Engineer: Which surface of the target does the binder cover?

Analyst: A largely hydrophobic helical face and the neighbouring loops and strands of a transglutaminase-like enzyme from Paenibacillus. All structures and binding outcomes here come from models, not measurements.

Engineer: The target sequence is: MNYYQQLITGESKEYVVPVFRWIDKMKILAITLTALQAYKKKGARHLLHRLQGISPIRKIRFDNATQSLLFARNICVFAQMIINYKNPQAICLERASVICTALRSMGLPAQVIIGRKASANSASDYDFHAWVELDGSPVNDFFSNKTHFMEIERLPS

The starting design, a 64-residue minibinder with three helices, is: MLSIKELFKLMYIVFKKHHNFLKKLSKYGKFNFSYMDSLYFEVFGGSSSDYYSNEELKEYFEED

In silico complex, binder last:
């Protein structure tokens, strides 16, 4: 069952997704704003190198991978709205770095993926894209975009 | 530096947008995947299609 089917059946007792609590939203808001500022002052490499050392604000237990994906996408939407408010022109690398910081701060072992164009229909040989995955699934981007890029880096590894 | 006034404005806008998104997701989630994808596209479309940049990503690799 894919995560969209579970969003549709969100009232199902089989798929009780943890609530993104109001107090956790406040902490994630602060963390996301701090990450945006750190990106502006110190760049992507600074944020990416700190991903492994992030201490989660609390532990959340999931019954299965599907619950964690649904919870992760809720956080991604929240963080993306913060980014769009503060820097609507942020490119994919900033967005991925900041969103992955937010996800790992909630205890989700998300990773930033940097990919290189897989086909010749691009304007440049060095066209790059960055996105966030949880357990190999993109959480801040469409699934179809993954098929257009060859993975060249995954952080944390 | 974000002022206290700017912080409260940001909180109001973001929490309202997030609430409205979840409300739409809950209200229309029984129809089909195409509508769910369109809601997520509204949030993430700019990051996936409009914000690719070779220059910043090149700088990232050159710093190595």
């Amino acid at each position: 069952m894919n995560y969209y089917q579970q969003l549709i059946t969100g009232e199902s007792k089989e798929y009780v997704v943890p609530v993104f609590r109001w107090i956790d939203k406040m902490k994630i808001l602060a963390i996301t704003l701090t990450a945006l500022q750190a990106y502006k002052k110190k760049g992507a490499r600074h944020l990416l190198h700190r991903l492994q050392g992030i201490s989660p604000i609390r532990k959340i237990r999931f019954d299965n991978a599907t619950q964690s994906l649904l919870f992760a996408r809720n956080i991604c939407v929240f963080a993306q709205m913060i980014i769009n408010y503060k820097n609507p022109q942020a490119i994919c690398l900033e967005r991925a770095s900041v969103i992955c910081t937010a996800l790992r701060s909630m205890g989700l072992p998300a990773q930033v993926i940097i990919g290189r164009k897989a086909s010749a229909n691009s304007a440049s040989d060095y066209d790059f894209h960055a996105w966030v995955e949880l357990d190999g699934s993109p959480v801040n981007d469409f699934f179809s975009n993954k098929t257009h890029f060859m993975e060249i880096e995954r952080l944390p590894s | 530096m974000l002022s206290i006034k700017e912080l409260f404005k940001l909180m109001y806008i973001v929490f309202k947008k997030h609430h409205n998104f979840l409300k739409k997701l809950s209200k229309y989630g029984k129809f089909n995947f195409s509508y769910m994808d369109s809601l997520y596209f509204e949030v993430f479309g700019g990051s996936s299609s409009d914000y690719y940049s070779n220059e910043e990503l090149k700088e990232y690799f050159e710093e190595d």

What comes of changing the binder's phenylalanine 44 to methionine, in helix 2?

Analyst: It is predicted to stabilize the complex and becomes the reference, the design that further mutations build on. Met44 keeps the ring's contacts with target Cys76, Val77, Gln80 and Asn140, while binder Asp37 gains a salt bridge to target Arg73. A flexible hydrophobic chain may let the helix settle better.

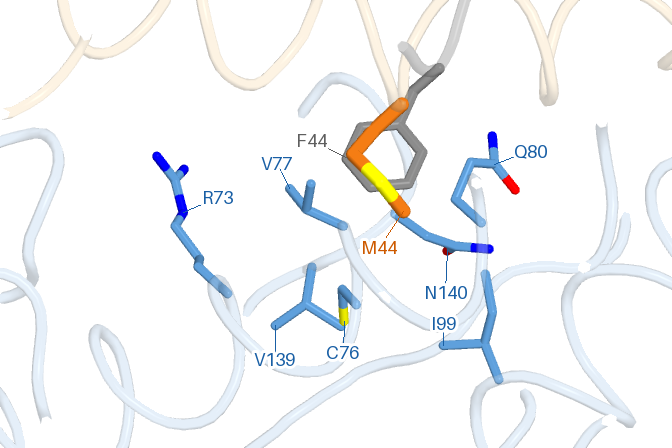
Phenylalanine 44 to methionine near target Cys76, Val77 and Gln80, with the old side chain gray, the new one orange and target residues blue. The close-ups each come from a single predicted structure, whose polar contacts are dashed; only those that persist from model to model count as bonds in the text.

Engineer: What about leucine 22 to lysine, leucine 25 to valine and aspartate 50 to glutamate together?

Analyst: Computed binding goes down sharply, so all three are dropped. These binder positions make little or no contact before or after. Binder Tyr40 loses its hold on target Cys76 and Val139, but no single mutation can be blamed.

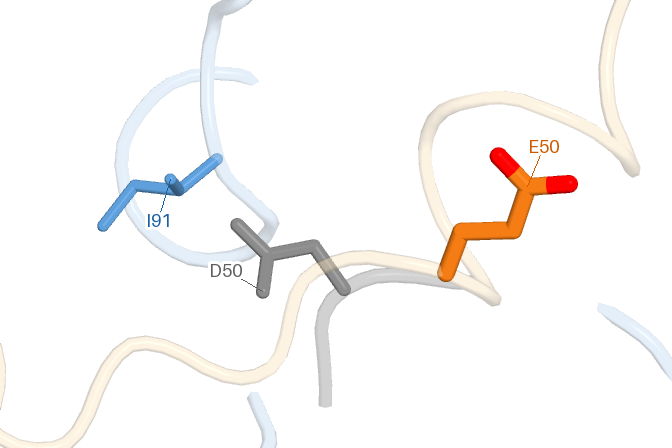
Aspartate 50 to glutamate near target Ile91.

Engineer: And leucine 57 to threonine, in helix 3?

Analyst: It is predicted to be tolerated, with no gain, so the reference stands. The smaller, more polar threonine still rests against target Phe128, suggesting that this contact doesn't need a full leucine.

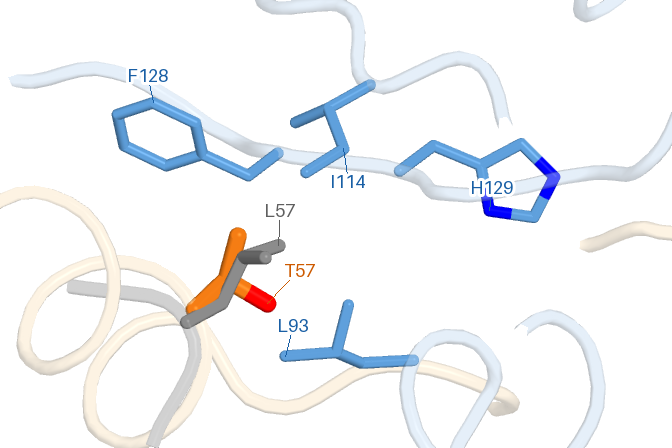
Leucine 57 to threonine near target Leu93, Phe128 and His129.

Engineer: How does the round with histidine 18 to phenylalanine, phenylalanine 41 to tryptophan and aspartate 64 to asparagine fare?

Analyst: The set is predicted to be advantageous, and all three enter the reference. Binder Phe18 gives up hydrogen bonds to target Asn74 but nestles among Phe20, Lys25, Asn74, Val77, Phe78 and Met81. Binder Trp41 leaves target Arg73 and lies along the loop from Val139 to Phe142. Binder Asn64 turns a salt bridge with target Arg45 into a hydrogen bond. Broader aromatic packing is a plausible cause, though the credit is shared.

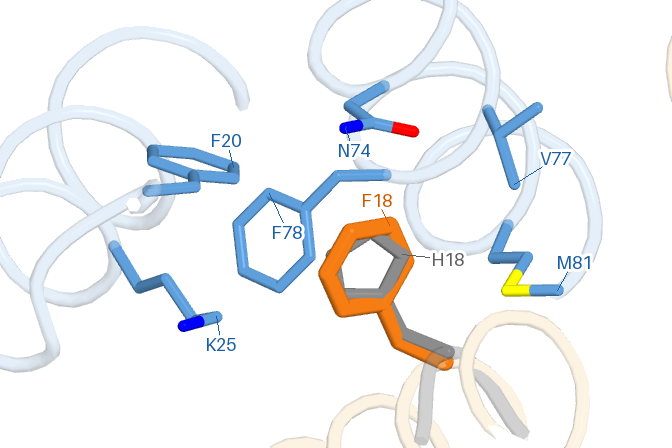
Histidine 18 to phenylalanine near target Phe20, Val77, Phe78 and Met81.

Engineer: What does aspartate 50 to lysine do, in the loop after helix 2?

Analyst: It is predicted to destabilize the complex severely and is discarded. Binder Asp50 has no lasting target contact, yet the variant cannot be placed reliably. The contacts don't explain this.

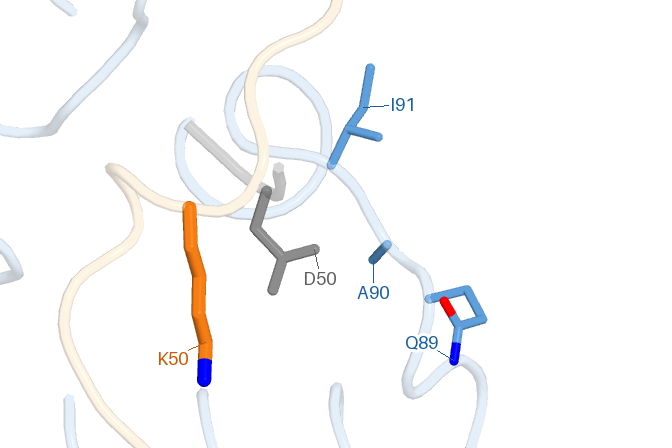
Aspartate 50 to lysine near target Gln89, Ala90 and Ile91.

Engineer: And next door, tyrosine 51 to proline?

Analyst: Computed binding holds about level, and the reference keeps tyrosine. Binder Tyr51 lies against target His129 and hydrogen-bonds to it through the backbone. Proline only grazes Phe128 and His129, so those contacts seem dispensable in this pose.

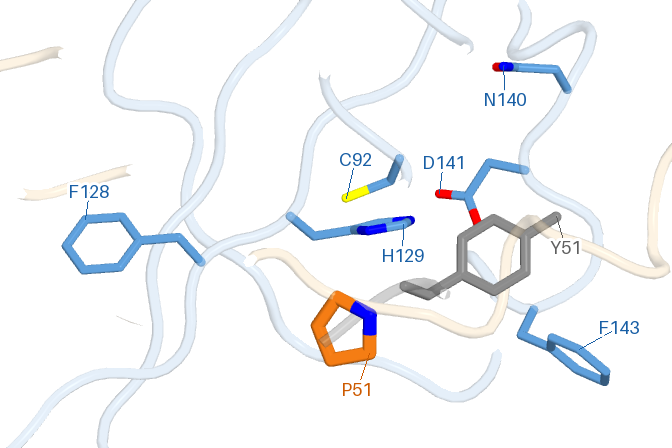
Tyrosine 51 to proline near target Cys92, Phe128 and His129.

Engineer: What about lysine 9 to phenylalanine, in helix 1?

Analyst: The prediction is that it is very damaging, so lysine stays. Binder Lys9 only brushes target Tyr85, and the variant has no dependable pose. Trading a charge for a hydrophobic ring at the rim might disturb the binder itself, but the contacts offer no answer.

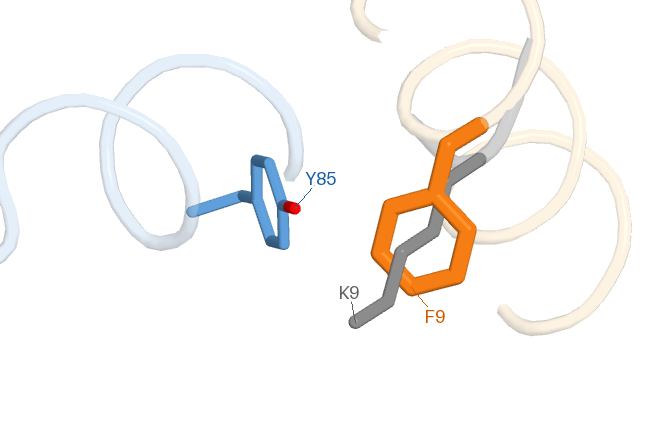
Lysine 9 to phenylalanine beside target Tyr85.

Engineer: Suppose we combine phenylalanine 15 to arginine, phenylalanine 33 to leucine and tyrosine 60 to leucine?

Analyst: Computed binding falls steeply, and none is kept. The model no longer finds a convincing arrangement. In the reference, binder Phe15 sits on target Lys25, Met26 and Phe78, binder Phe33 on target Tyr3, Leu7 and Tyr15, and binder Tyr60 on target Arg45, Leu48, Ile114 and Glu153. Arginine in a greasy patch next to a lysine is a suspect, though this round cannot isolate it.

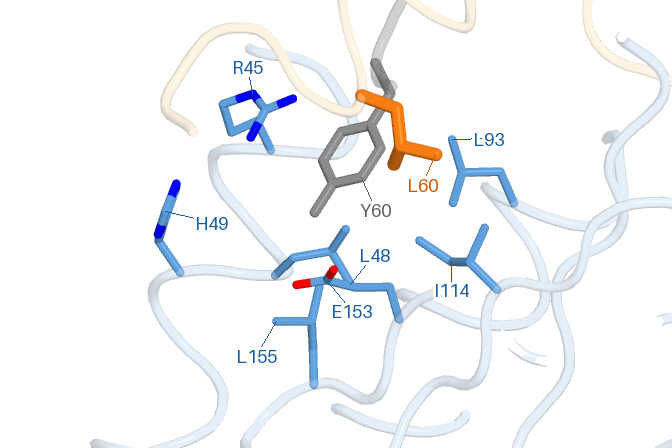
Tyrosine 60 to leucine near target Arg45, Leu48, Ile114 and Glu153.

Engineer: How about leucine 10 to isoleucine, tryptophan 41 to lysine and asparagine 54 to serine?

Analyst: Together they are predicted to destabilize the complex, leaving the reference unchanged. Binder Ile10 keeps target Tyr85 but loses Leu29 and Lys86. Binder Lys41 touches only Phe142 of the target loop that tryptophan covers. Binder Ser54 exchanges a hydrogen bond to target Asp127 for contact with Phe128. Thinner packing probably costs something.

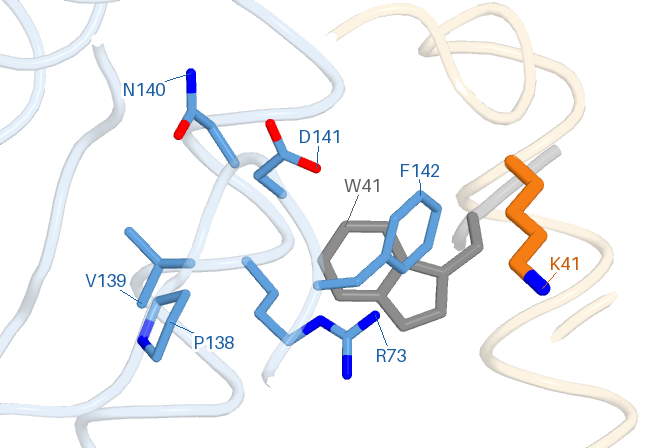
Tryptophan 41 to lysine by the target loop from Pro138 to Phe142.

Engineer: And tyrosine 60 to alanine, alone, in helix 3?

Analyst: Computed binding scarcely moves, and the mutation isn't adopted. Alanine loses the ring's packing and its hydrogen bond to target Glu153, only skimming Arg45 and Leu93. A well-connected residue can apparently be expendable, which suggests that losing this ring doesn't alone explain the earlier triple containing Leu60.

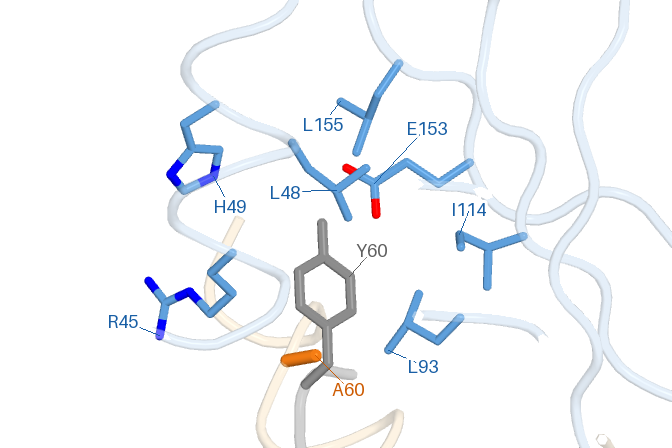
Tyrosine 60 to alanine near target Arg45, Leu93 and Glu153.

Engineer: What happens with valine 43 to alanine, in helix 2?

Analyst: Computed binding goes up, and this becomes the reference. Binder Val43 touches target Val77, Gln80 and Met81, whereas alanine keeps only Val77. Elsewhere, binder Leu2 reaches target Leu33, and binder Ser47 hydrogen-bonds to target Asp141. A small side chain that favors helices may let the binder reseat itself.

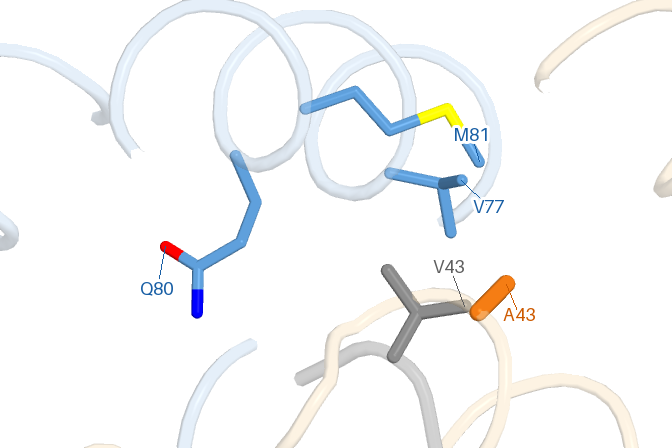
Valine 43 to alanine near target Val77, Gln80 and Met81.

Engineer: How does aspartate 50 to lysine fare on this reference?

Analyst: Again it is predicted to be severely damaging and is left out. Binder Asp50 still has no stable partner on the target, and the variant's placement is uncertain. With glutamate also part of a losing set, aspartate may help shape the binder's loop, though that is conjecture.

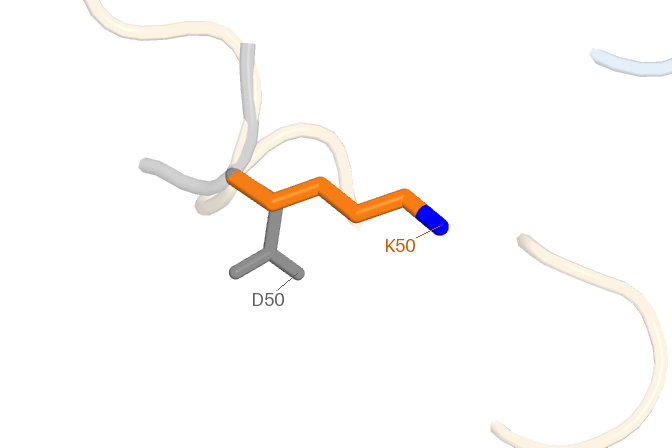
Aspartate 50 to lysine, with no target residue close enough to be drawn.

Engineer: And asparagine 54 to serine by itself?

Analyst: The mutation is predicted to be tolerated but no better, so asparagine remains. Serine loses the hydrogen bond to target Asp127, yet still touches it and bonds to the backbone of Phe128. That points toward binder positions 10 or 41 in the earlier triple, although the reference has since changed.

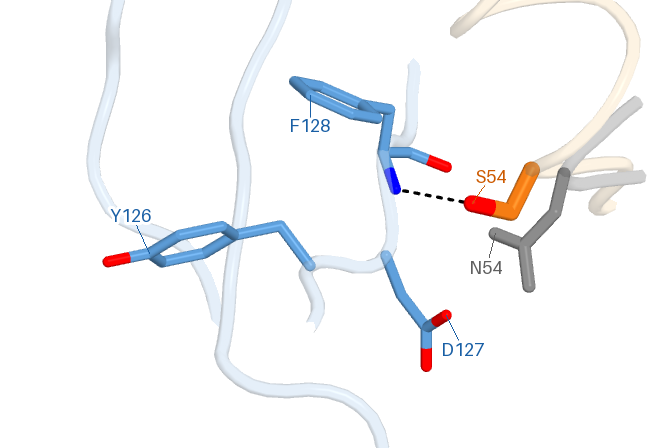
Asparagine 54 to serine near target Tyr126, Asp127 and Phe128.

Engineer: What about tyrosine 51 to proline in this background?

Analyst: This time computed binding goes down, and tyrosine is retained. Binder Tyr51 now lies against target Ile91 and Arg95, with a backbone hydrogen bond to Cys92. Proline, which has neither an aromatic ring nor a backbone NH, loses all of these and rests on target His129. Its cost seems to depend on how the loop sits.

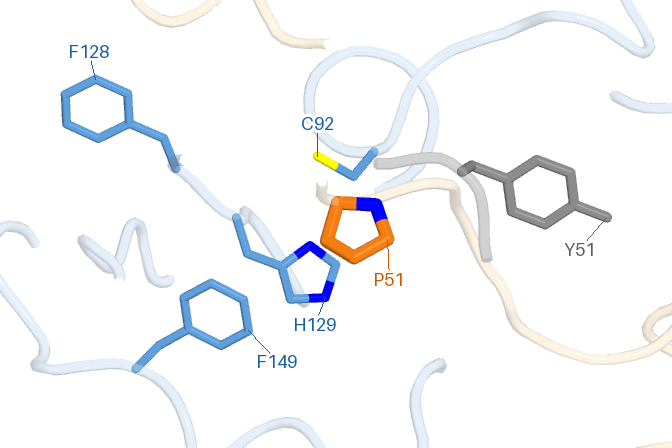
Tyrosine 51 to proline near target Cys92 and His129, with the old binder laid onto the new pose.

Engineer: And methionine 44 to asparagine?

Analyst: It is predicted to destabilize the complex greatly, so methionine stays. No trustworthy pose remains to replace binder Met44's packing on target Cys76, Val77, Gln80 and Asn140. Both phenylalanine and methionine fit here, so a short polar amide probably leaves a hydrophobic site poorly filled.

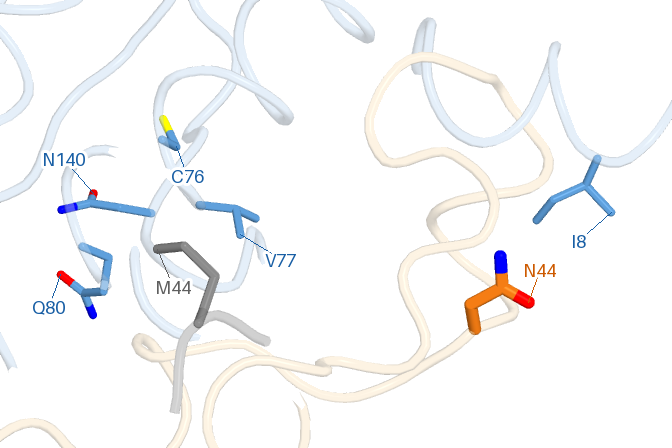
Methionine 44 to asparagine near target Cys76, Val77 and Gln80, with the variant laid onto the earlier design's pose.

Engineer: What follows from tryptophan 41 to lysine, serine 48 to glycine and tyrosine 52 to methionine?

Analyst: The combination is predicted to be damaging and is set aside. Binder Lys41 again keeps only target Phe142. Binder Gly48 loses serine's hydrogen bonds to the target backbone at Ala130 and Asn140. Binder Met52 just grazes target Asp127, whereas tyrosine hydrogen-bonds to it and covers Phe128 and His129. Any of these losses could contribute.

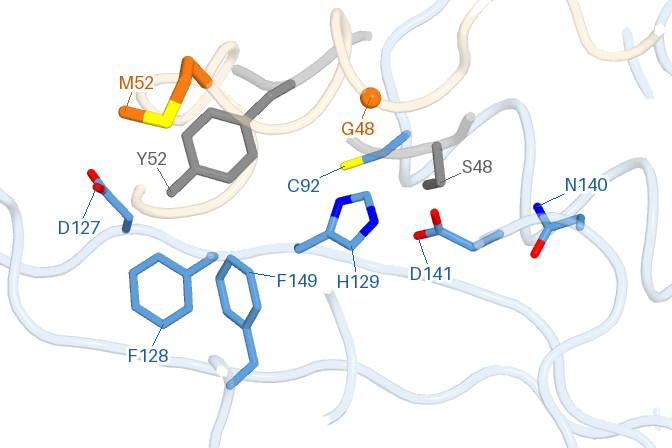
Tyrosine 52 to methionine and serine 48 to glycine near target Asp127, His129 and Asn140.

Engineer: And phenylalanine 61 to aspartate, in helix 3?

Analyst: Computed binding drops heavily, and the reference holds. Binder Phe61 sits on target Ile114, Phe128 and Ile152, while the variant cannot be positioned with confidence. A carboxylate would likely pay dearly to shed its water against that hydrophobic patch.

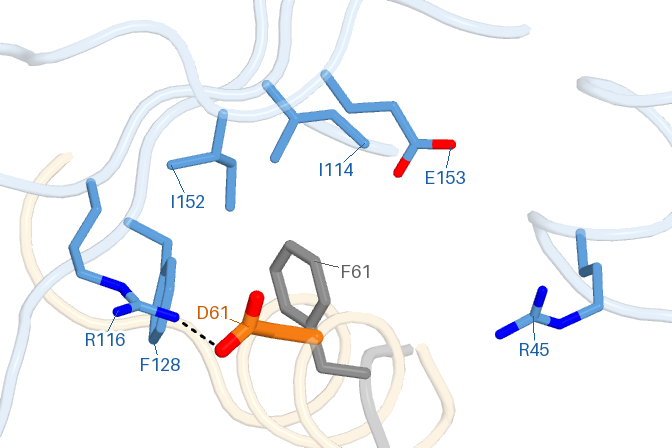
Phenylalanine 61 to aspartate near target Ile114, Phe128 and Ile152.

Engineer: Which design is best overall?

Analyst: The one carrying Phe18, Trp41, Ala43, Met44 and Asn64. Its predicted binding is far better than the starting design's, and its modelled interface is confident.

Its sequence is: MLSIKELFKLMYIVFKKFHNFLKKLSKYGKFNFSYMDSLYWEAMGGSSSDYYSNEELKEYFEEN

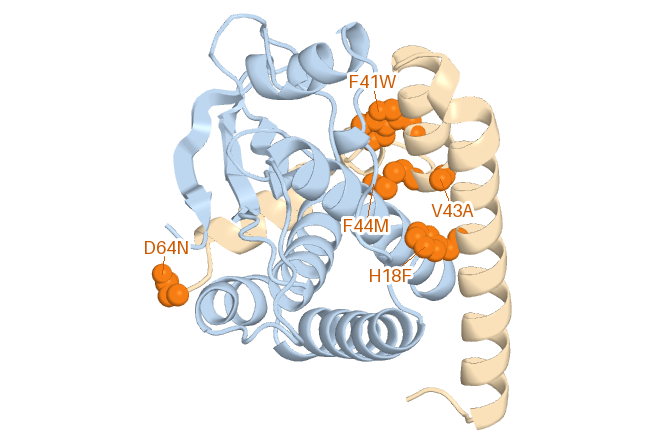
The final complex, with the target pale blue, the binder pale orange and side chains that differ from the start as orange spheres.

Engineer: So what does this target want from a binder?

Analyst: The predictions favor hydrophobic side chains at two binder positions in particular: methionine at 44, against target Cys76 and Val77, and phenylalanine at 61, against target Ile114, Phe128 and Ile152. Small alanine suits binder position 43. On evidence from combined mutations, they also favor binder Leu10, Phe15 and Phe18 on the target's helical face, Trp41 on its Asn140 loop, and Ser48 and Tyr52 for hydrogen bonds. Binder Tyr51 is best kept, while positions 54, 57 and 60 each accept a smaller residue.

The models argue against polar or charged residues in the hydrophobic patches, and against lysine at binder position 50 or phenylalanine at 9, even though those two positions have little or no contact with the target.